# Designing a minibinder for a Bacillales helix-turn-helix protein

The target is the helix-turn-helix conjugative transposon-like domain-containing protein from Bacillales.

Target sequence: MSKELVALVEKSKYDDTALLDVIQFFEPKLKNCLYQTHPIYREDLRQDLTIILIKTIKKYDVHSVPGFWEMKNRFSNP

Starting binder: MYRRLFRSFFSEEREALREAFSRPEEEMSRRERERREAGWRFVLLVLGRLLGVLLAFLEGRDPEEAAEEVLRELFREAAR

The two are predicted to dock like this:
Amino acid sequence: MSKELVALVEKSKYDDTALLDVIQFFEPKLKNCLYQTHPIYREDLRQDLTIILIKTIKKYDVHSVPGFWEMKNRFSNP
Amino acid sequence: MYRRLFRSFFSEEREALREAFSRPEEEMSRRERERREAGWRFVLLVLGRLLGVLLAFLEGRDPEEAAEEVLRELFREAAR
Repeated sequence: MSKELVALVEKSKYDDTALLDVIQFFEPKLKNCLYQTHPIYREDLRQDLTIILIKTIKKYDVHSVPGFWEMKNRFSNP
Repeated sequence: MYRRLFRSFFSEEREALREAFSRPEEEMSRRERERREAGWRFVLLVLGRLLGVLLAFLEGRDPEEAAEEVLRELFREAAR
């Protein structure tokens, strides 16, 4: 799962089908966010969520040296 | 609201993160560890930002500040 996701994120930088697959992976969480709001605001929220999702996918450096343990230390020991 | 949303939104990820912290990387190759960490880092980053946008929408908060707070809480719980 996470191994395939990393490959899709790498590919998404130049392949729109891969980008859509990553977005689809997060669809249940997008729906969760939308259902926290009244139906009349959901389209505006969907746009905002989609924008930040795409930005995050495009900016993510899969080959980044800082790893899981570095994030743990950064957020565990503020 | 934030704590309710936090628990609901991250329920499965909290368990997976806790398991990841309790299993040291003793028997994994460096490459396998790095890719697993990159995958989880990405998932948590995305989820934190999605919740941050939601909180900004609901409470008038700054989305980046809210996302950082969410991630800080998530990793703090996992470290226990």

All structures and binding outcomes described here come from calculation, not from measurement.

## 1. L58Y

Q: Binder L58, in helix 3, only grazes target Q36 and T37. How does L58Y compare with the starting design, which serves as the reference until a variant outranks it?

A: Predicted binding is weaker. Y58 hydrogen-bonds to target T37 and the Q36 backbone, but binder L5, F9 and E37 lose contacts. Accommodating the ring may cost more than the new bonds return.

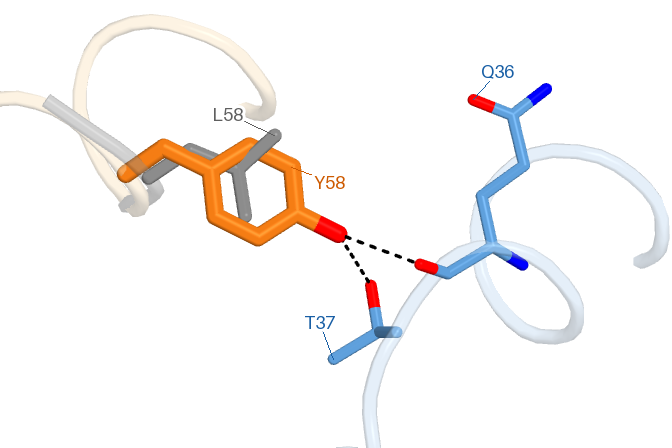
L58Y near target Q36 and T37, with the old side chain gray, the new one orange and target residues blue. These views use one predicted model apiece and draw its polar contacts as dashes; only those that persist from model to model count as bonds in the text.

## 2. R35E

Q: Binder R35, in helix 3, rests against target V6 and forms a salt bridge with E10. What happens when R35E reverses its charge?

A: The ranking is essentially unchanged, and the reference stays. E35 lies against target K3 instead, suggesting that the original salt bridge adds little or that the new contact compensates.

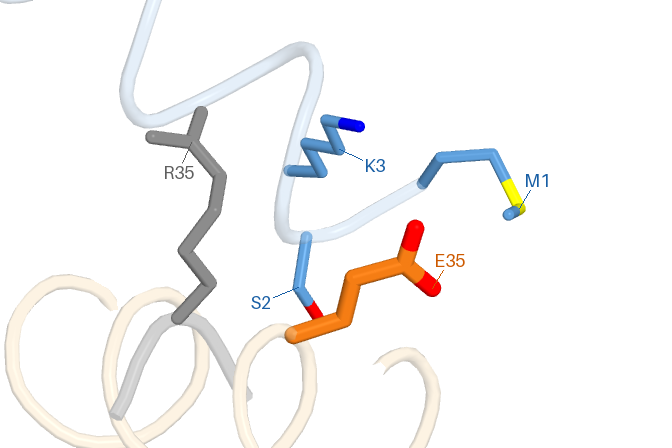
R35E near target M1, S2 and K3, with the old binder overlaid on the new pose.

## 3. V46W

Q: Binder V46, in the middle of helix 3, sits among target F26, L53 and T56. How does V46W fare?

A: It is predicted to bind far worse, and the calculation finds no reliable placement for the binder. The space that holds valine is probably too small for an indole ring.

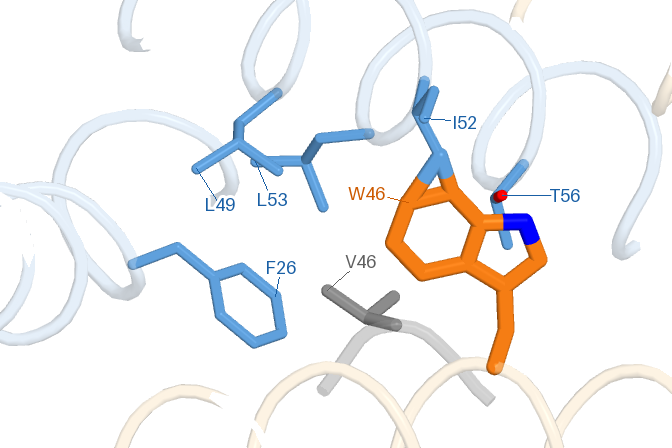
V46W among target F26, L49, I52, L53 and T56.

## 4. E13A, F21Y and F42W

Q: In binder helix 2, E13 forms a salt bridge with target K29, and F21 meets target F68, W69 and K72. In helix 3, F42 nestles among target L5, V9, V22, F26, I57 and Y60. What do E13A, F21Y and F42W do together?

A: The variant ranks lower. The binder shifts, and neither A13 nor Y21 keeps a stable contact. W42 stays in the hydrophobic pocket, trading target L5 for V62 and hydrogen-bonding to the Y60 backbone. Loosening of helix 2 may explain the decline, but no single replacement can be blamed.

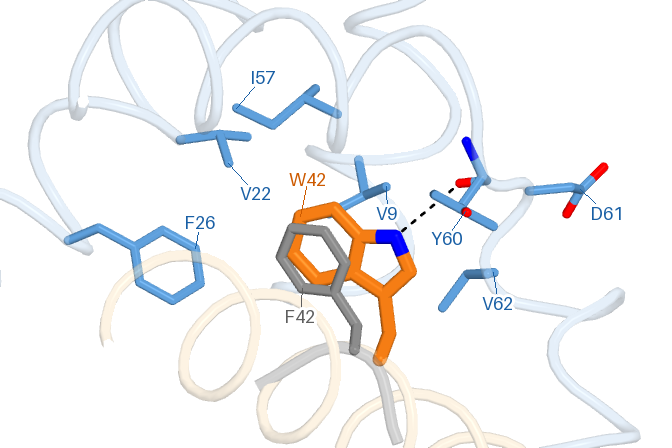
F42W among target V9, V22, F26, I57, Y60 and V62.

## 5. E13Q, E25I and R35F

Q: Binder E13 and R35 pair with target K29 and E10, respectively, while binder loop residue E25 hydrogen-bonds to target W69. What follows from E13Q, E25I and R35F?

A: The combination is strongly disfavored by the calculation, and the complex is too uncertain to assign contacts. Removing these charges together may sacrifice interactions that orient the binder.

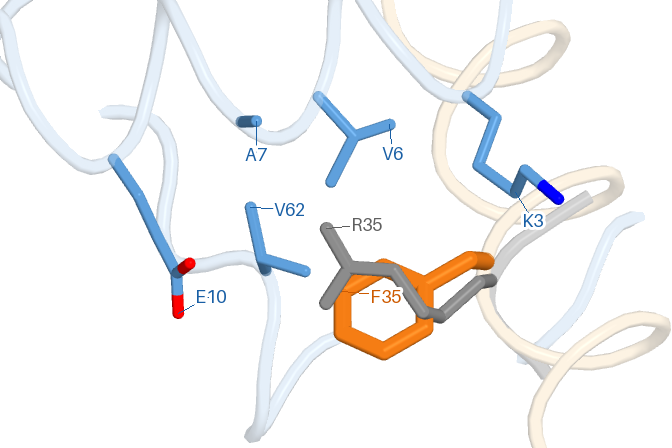
R35F near target K3, V6, A7, E10 and V62.

## 6. V43S

Q: Binder V43, in helix 3, leans on target F26. What is the effect of V43S?

A: It is predicted to impair binding. S43 only brushes target L5 and F26, and binder F75 loses contact with target F68. A small polar side chain seems poorly matched to this nonpolar patch.

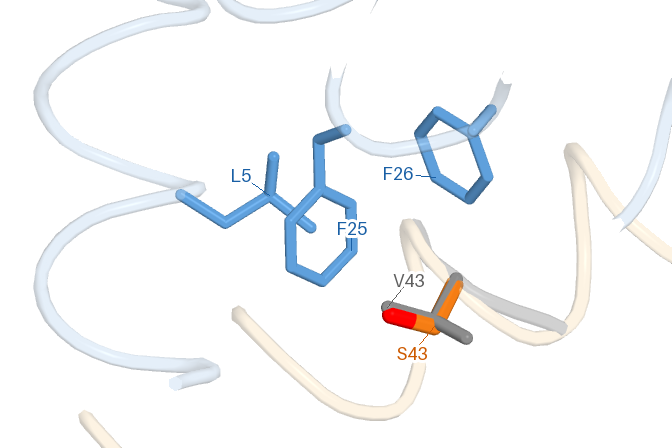
V43S beside target L5, F25 and F26.

## 7. L5H, F9W and V53D

Q: In binder helix 1, L5 touches target Q36, and F9 meets target K29, N32 and C33. In helix 3, V53 lies against target D48, L49 and I52. Where does a variant with L5H, F9W and V53D rank?

A: It ranks far lower, with no dependable bound arrangement. An aspartate beside acidic target D48 and its hydrophobic neighbors is a plausible liability, though the helix 1 replacements could also contribute.

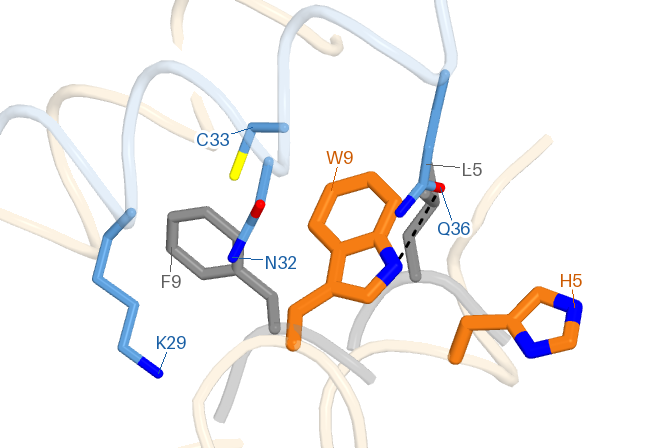
F9W and L5H near target K29, N32, C33 and Q36.

## 8. F42E, R49V and L54F

Q: Along binder helix 3, F42 fills the hydrophobic pocket, R49 touches target I52 and hydrogen-bonds to T56, and L54 meets target C33 and Q36. What comes of F42E, R49V and L54F?

A: Predicted binding is much weaker, and the binder's position is unresolved. Burying a carboxylate at position 42 is likely costly, but its effect cannot be separated from the others.

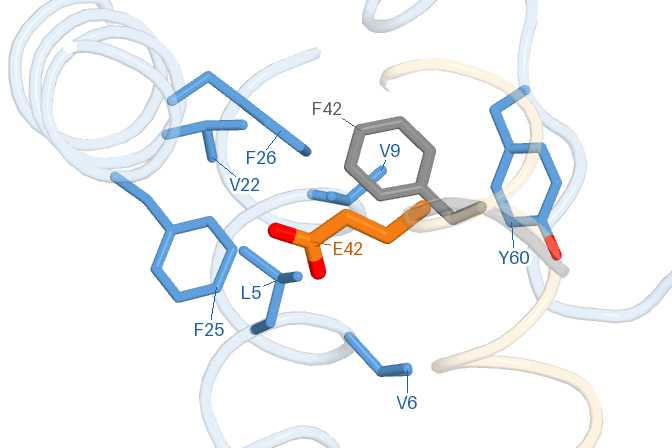
F42E, overlaid on the earlier design's pose, among target L5, V9, V22, F26 and Y60.

## 9. L17M

Q: Binder L17, in helix 2, contacts target F68. How does L17M compare?

A: It is predicted to improve binding and becomes the reference. M17 keeps target F68 and also reaches K72 and F75. Binder F10 and R14 join it on target F75, and the binder F42 backbone hydrogen-bonds to target Y60, although binder L5, F9 and F57 lose contacts. Methionine's longer, flexible chain probably follows this aromatic surface more closely.

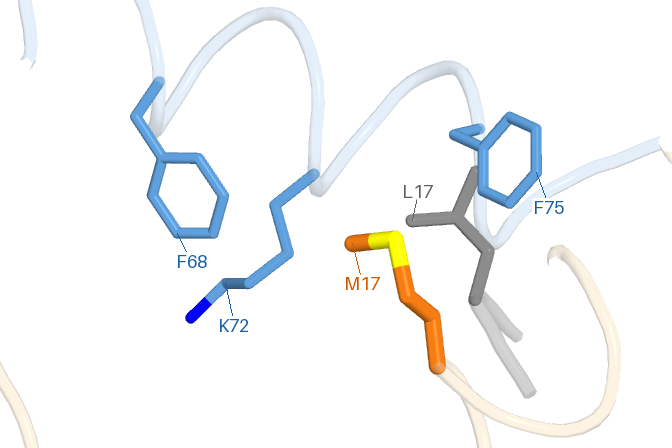
L17M beside target F68, K72 and F75.

## 10. E37K, F42I and V53W

Q: In helix 3 of the new reference, E37 rests on target F68 and W69, F42 occupies its pocket, and V53 meets target D48, L49 and I52. What do E37K, F42I and V53W bring?

A: The variant is predicted to bind much worse and yields no trustworthy complex. The reversed charge, an underfilled pocket or crowding at position 53 could each be responsible.

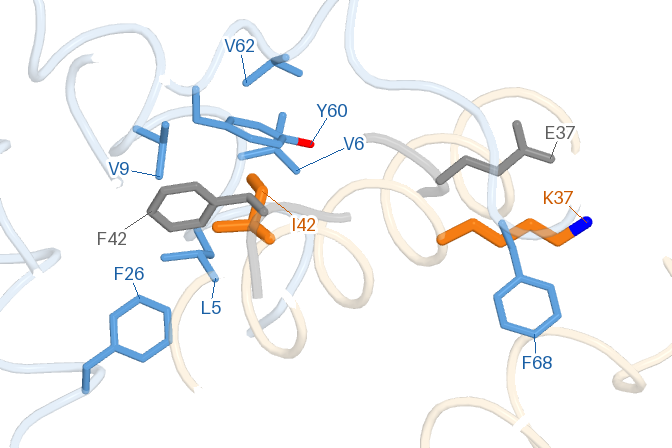
F42I and E37K near target L5, V9, F26, Y60, V62 and F68.

## 11. V43I, A56G and L58R

Q: In binder helix 3, V43 now only skims target L5, F25 and F26, A56 has no lasting target contact, and L58 grazes target Q36 and T37. How do V43I, A56G and L58R fare together?

A: The variant ranks far higher and becomes the reference, carrying L17M with it. I43 settles against target L5, and R58 hydrogen-bonds to target Q36. In binder helix 4, P63 and A67 gain contacts with target D48 and I52, while some others disappear, including binder M17 with target F68. Fuller nonpolar packing, a polar partner for the glutamine and a closer helix 4 may all help, but no replacement is isolated here.

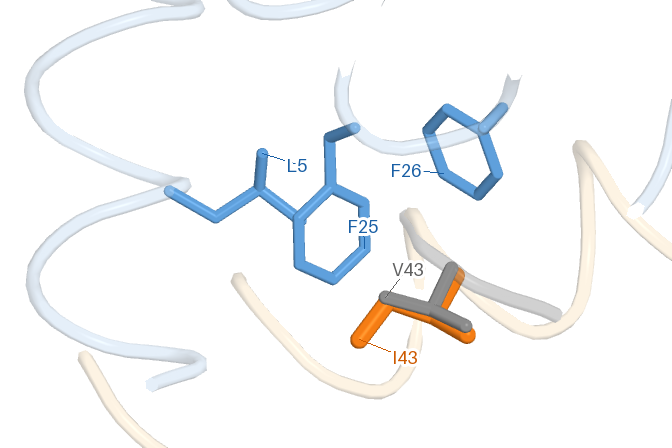
V43I beside target L5, F25 and F26.

## 12. R41A

Q: Binder R41, in helix 3, lies among target Y60, V65, P66, F68 and M71 and hydrogen-bonds to the P66 backbone. What does R41A do?

A: It is predicted to impair binding severely. A41 retains only target F68, and binder F10, R14 and M17 also lose contacts. Arginine apparently serves twice, packing with its long stem and bonding with its tip, and alanine is too short to substitute.

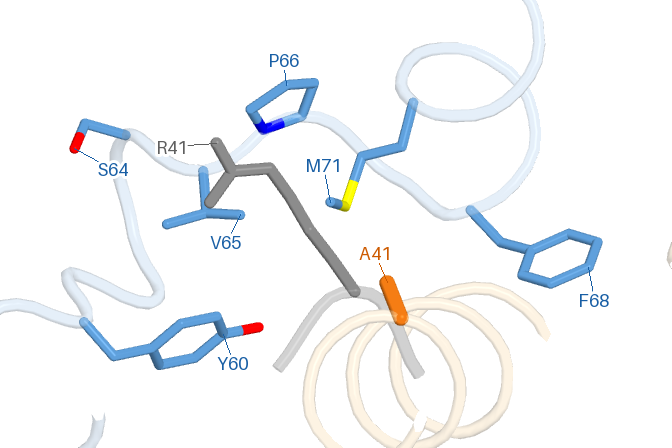
R41A among target Y60, V65, P66, F68 and M71.

## 13. L47A

Q: Binder L47, in helix 3, sits against target F26 and K29. Where does L47A rank?

A: It ranks far below the reference. A47 makes no persistent target contact, and binder M17, W40 and R41 lose contacts too. Leucine likely steadies the interface by covering the aromatic ring and the lysine's nonpolar stem.

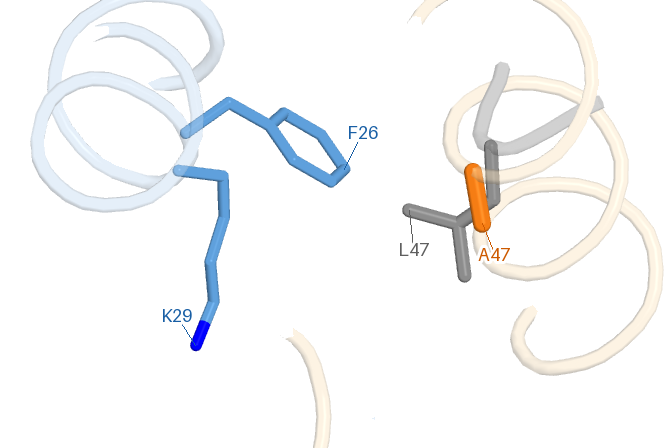
L47A beside target F26 and K29.

## 14. F42L

Q: Binder F42 is surrounded by target L5, V9, V22, F26, T56, I57 and Y60. What is the effect of F42L alone?

A: It is disfavored by the calculation. L42 keeps target L5, V9 and Y60, including the backbone hydrogen bond, but no longer reaches V22, F26, T56 or I57. Hydrophobic character alone seems insufficient without the ring's size and shape.

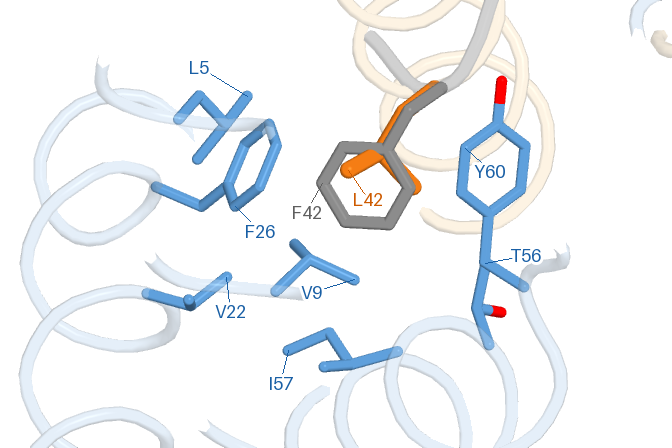
F42L among target L5, V9, V22, F26, T56, I57 and Y60.

## 15. F57R

Q: Binder F57, near the end of helix 3, contacts target Y41, D44 and L45. How does F57R compare?

A: It is predicted to bind worse. R57 keeps target D44 and L45 and gains a salt bridge with D48, but loses Y41. Binder P63 and A67 also part from the target. The ion pair apparently does not repay the lost packing.

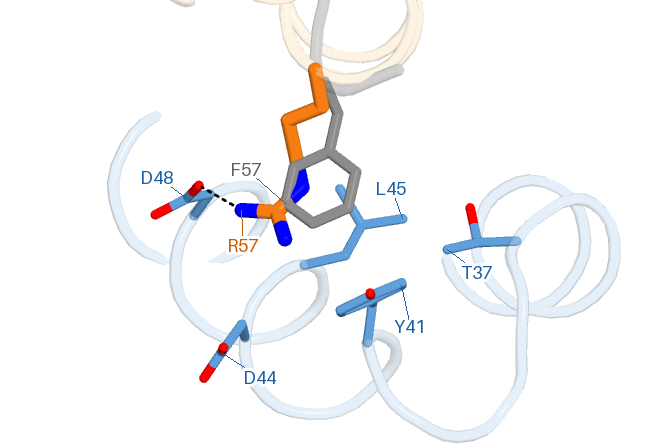
F57R near target T37, Y41, D44, L45 and D48.

## 16. I43M

Q: Binder I43 rests on target L5. What follows from I43M?

A: Predicted binding is far weaker. M43 touches target F25 as well as L5, so local contacts do not explain the drop. Elsewhere, binder F42 loses its backbone hydrogen bond to target Y60, and binder P63 and A67 lose their contacts. The longer side chain may alter how the binder sits.

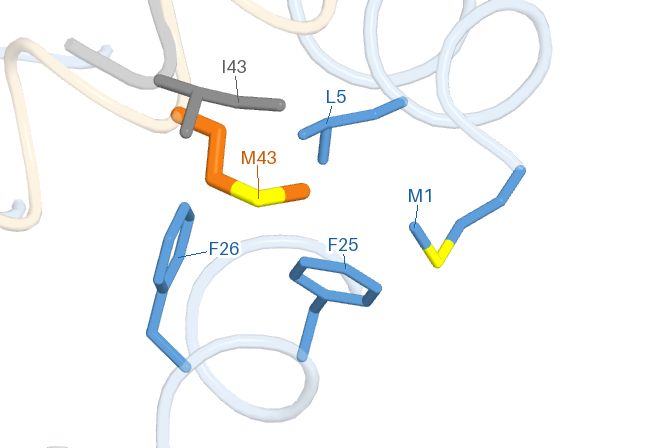
I43M near target M1, L5, F25 and F26.

## The final design

Variant 11 is the overall best. It carries L17M, V43I, A56G and L58R and is predicted to bind far better than the starting design, with a confidently modelled interface.

Final binder: MYRRLFRSFFSEEREAMREAFSRPEEEMSRRERERREAGWRFILLVLGRLLGVLLGFREGRDPEEAAEEVLRELFREAAR

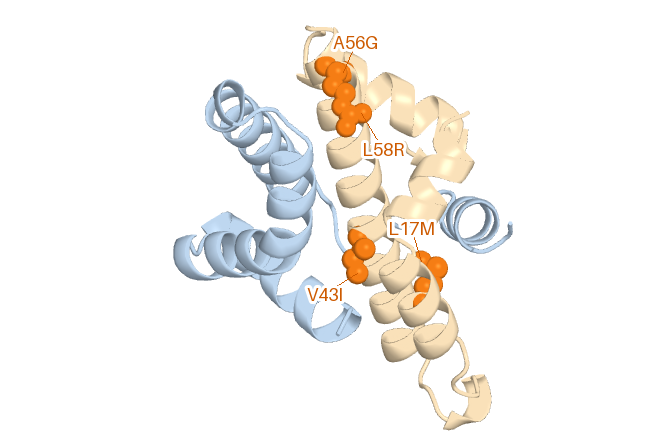
The final complex, with the target pale blue, the binder pale orange and side chains that differ from the start as orange spheres.

## What this target wants from a binder

The predictions favor a binder whose helix 3 covers the target's hydrophobic surface with closely sized side chains. Binder position 42 does best with phenylalanine, reaching target V22, F26 and I57. Valine is favored over tryptophan at 46, and leucine over alanine at 47. At 43, branched nonpolar residues are preferred: valine outranks serine, and isoleucine outranks methionine.

Around this core, the calculation favors arginine at binder position 41, against the target loop containing Y60 and P66, and phenylalanine at 57, against target Y41. Methionine at binder position 17 extends the interface to target K72 and F75. Binder G56 and R58 are supported only as a set with I43.

The predictions argue against trimming binder R41 or L47 to alanine, shrinking F42, crowding position 46 or placing tyrosine at 58. Charge in the hydrophobic pocket and acidic or bulky residues at binder position 53 also look risky, though they appear only in combinations. An added hydrogen bond or salt bridge does not ensure stronger predicted binding when surrounding packing is lost.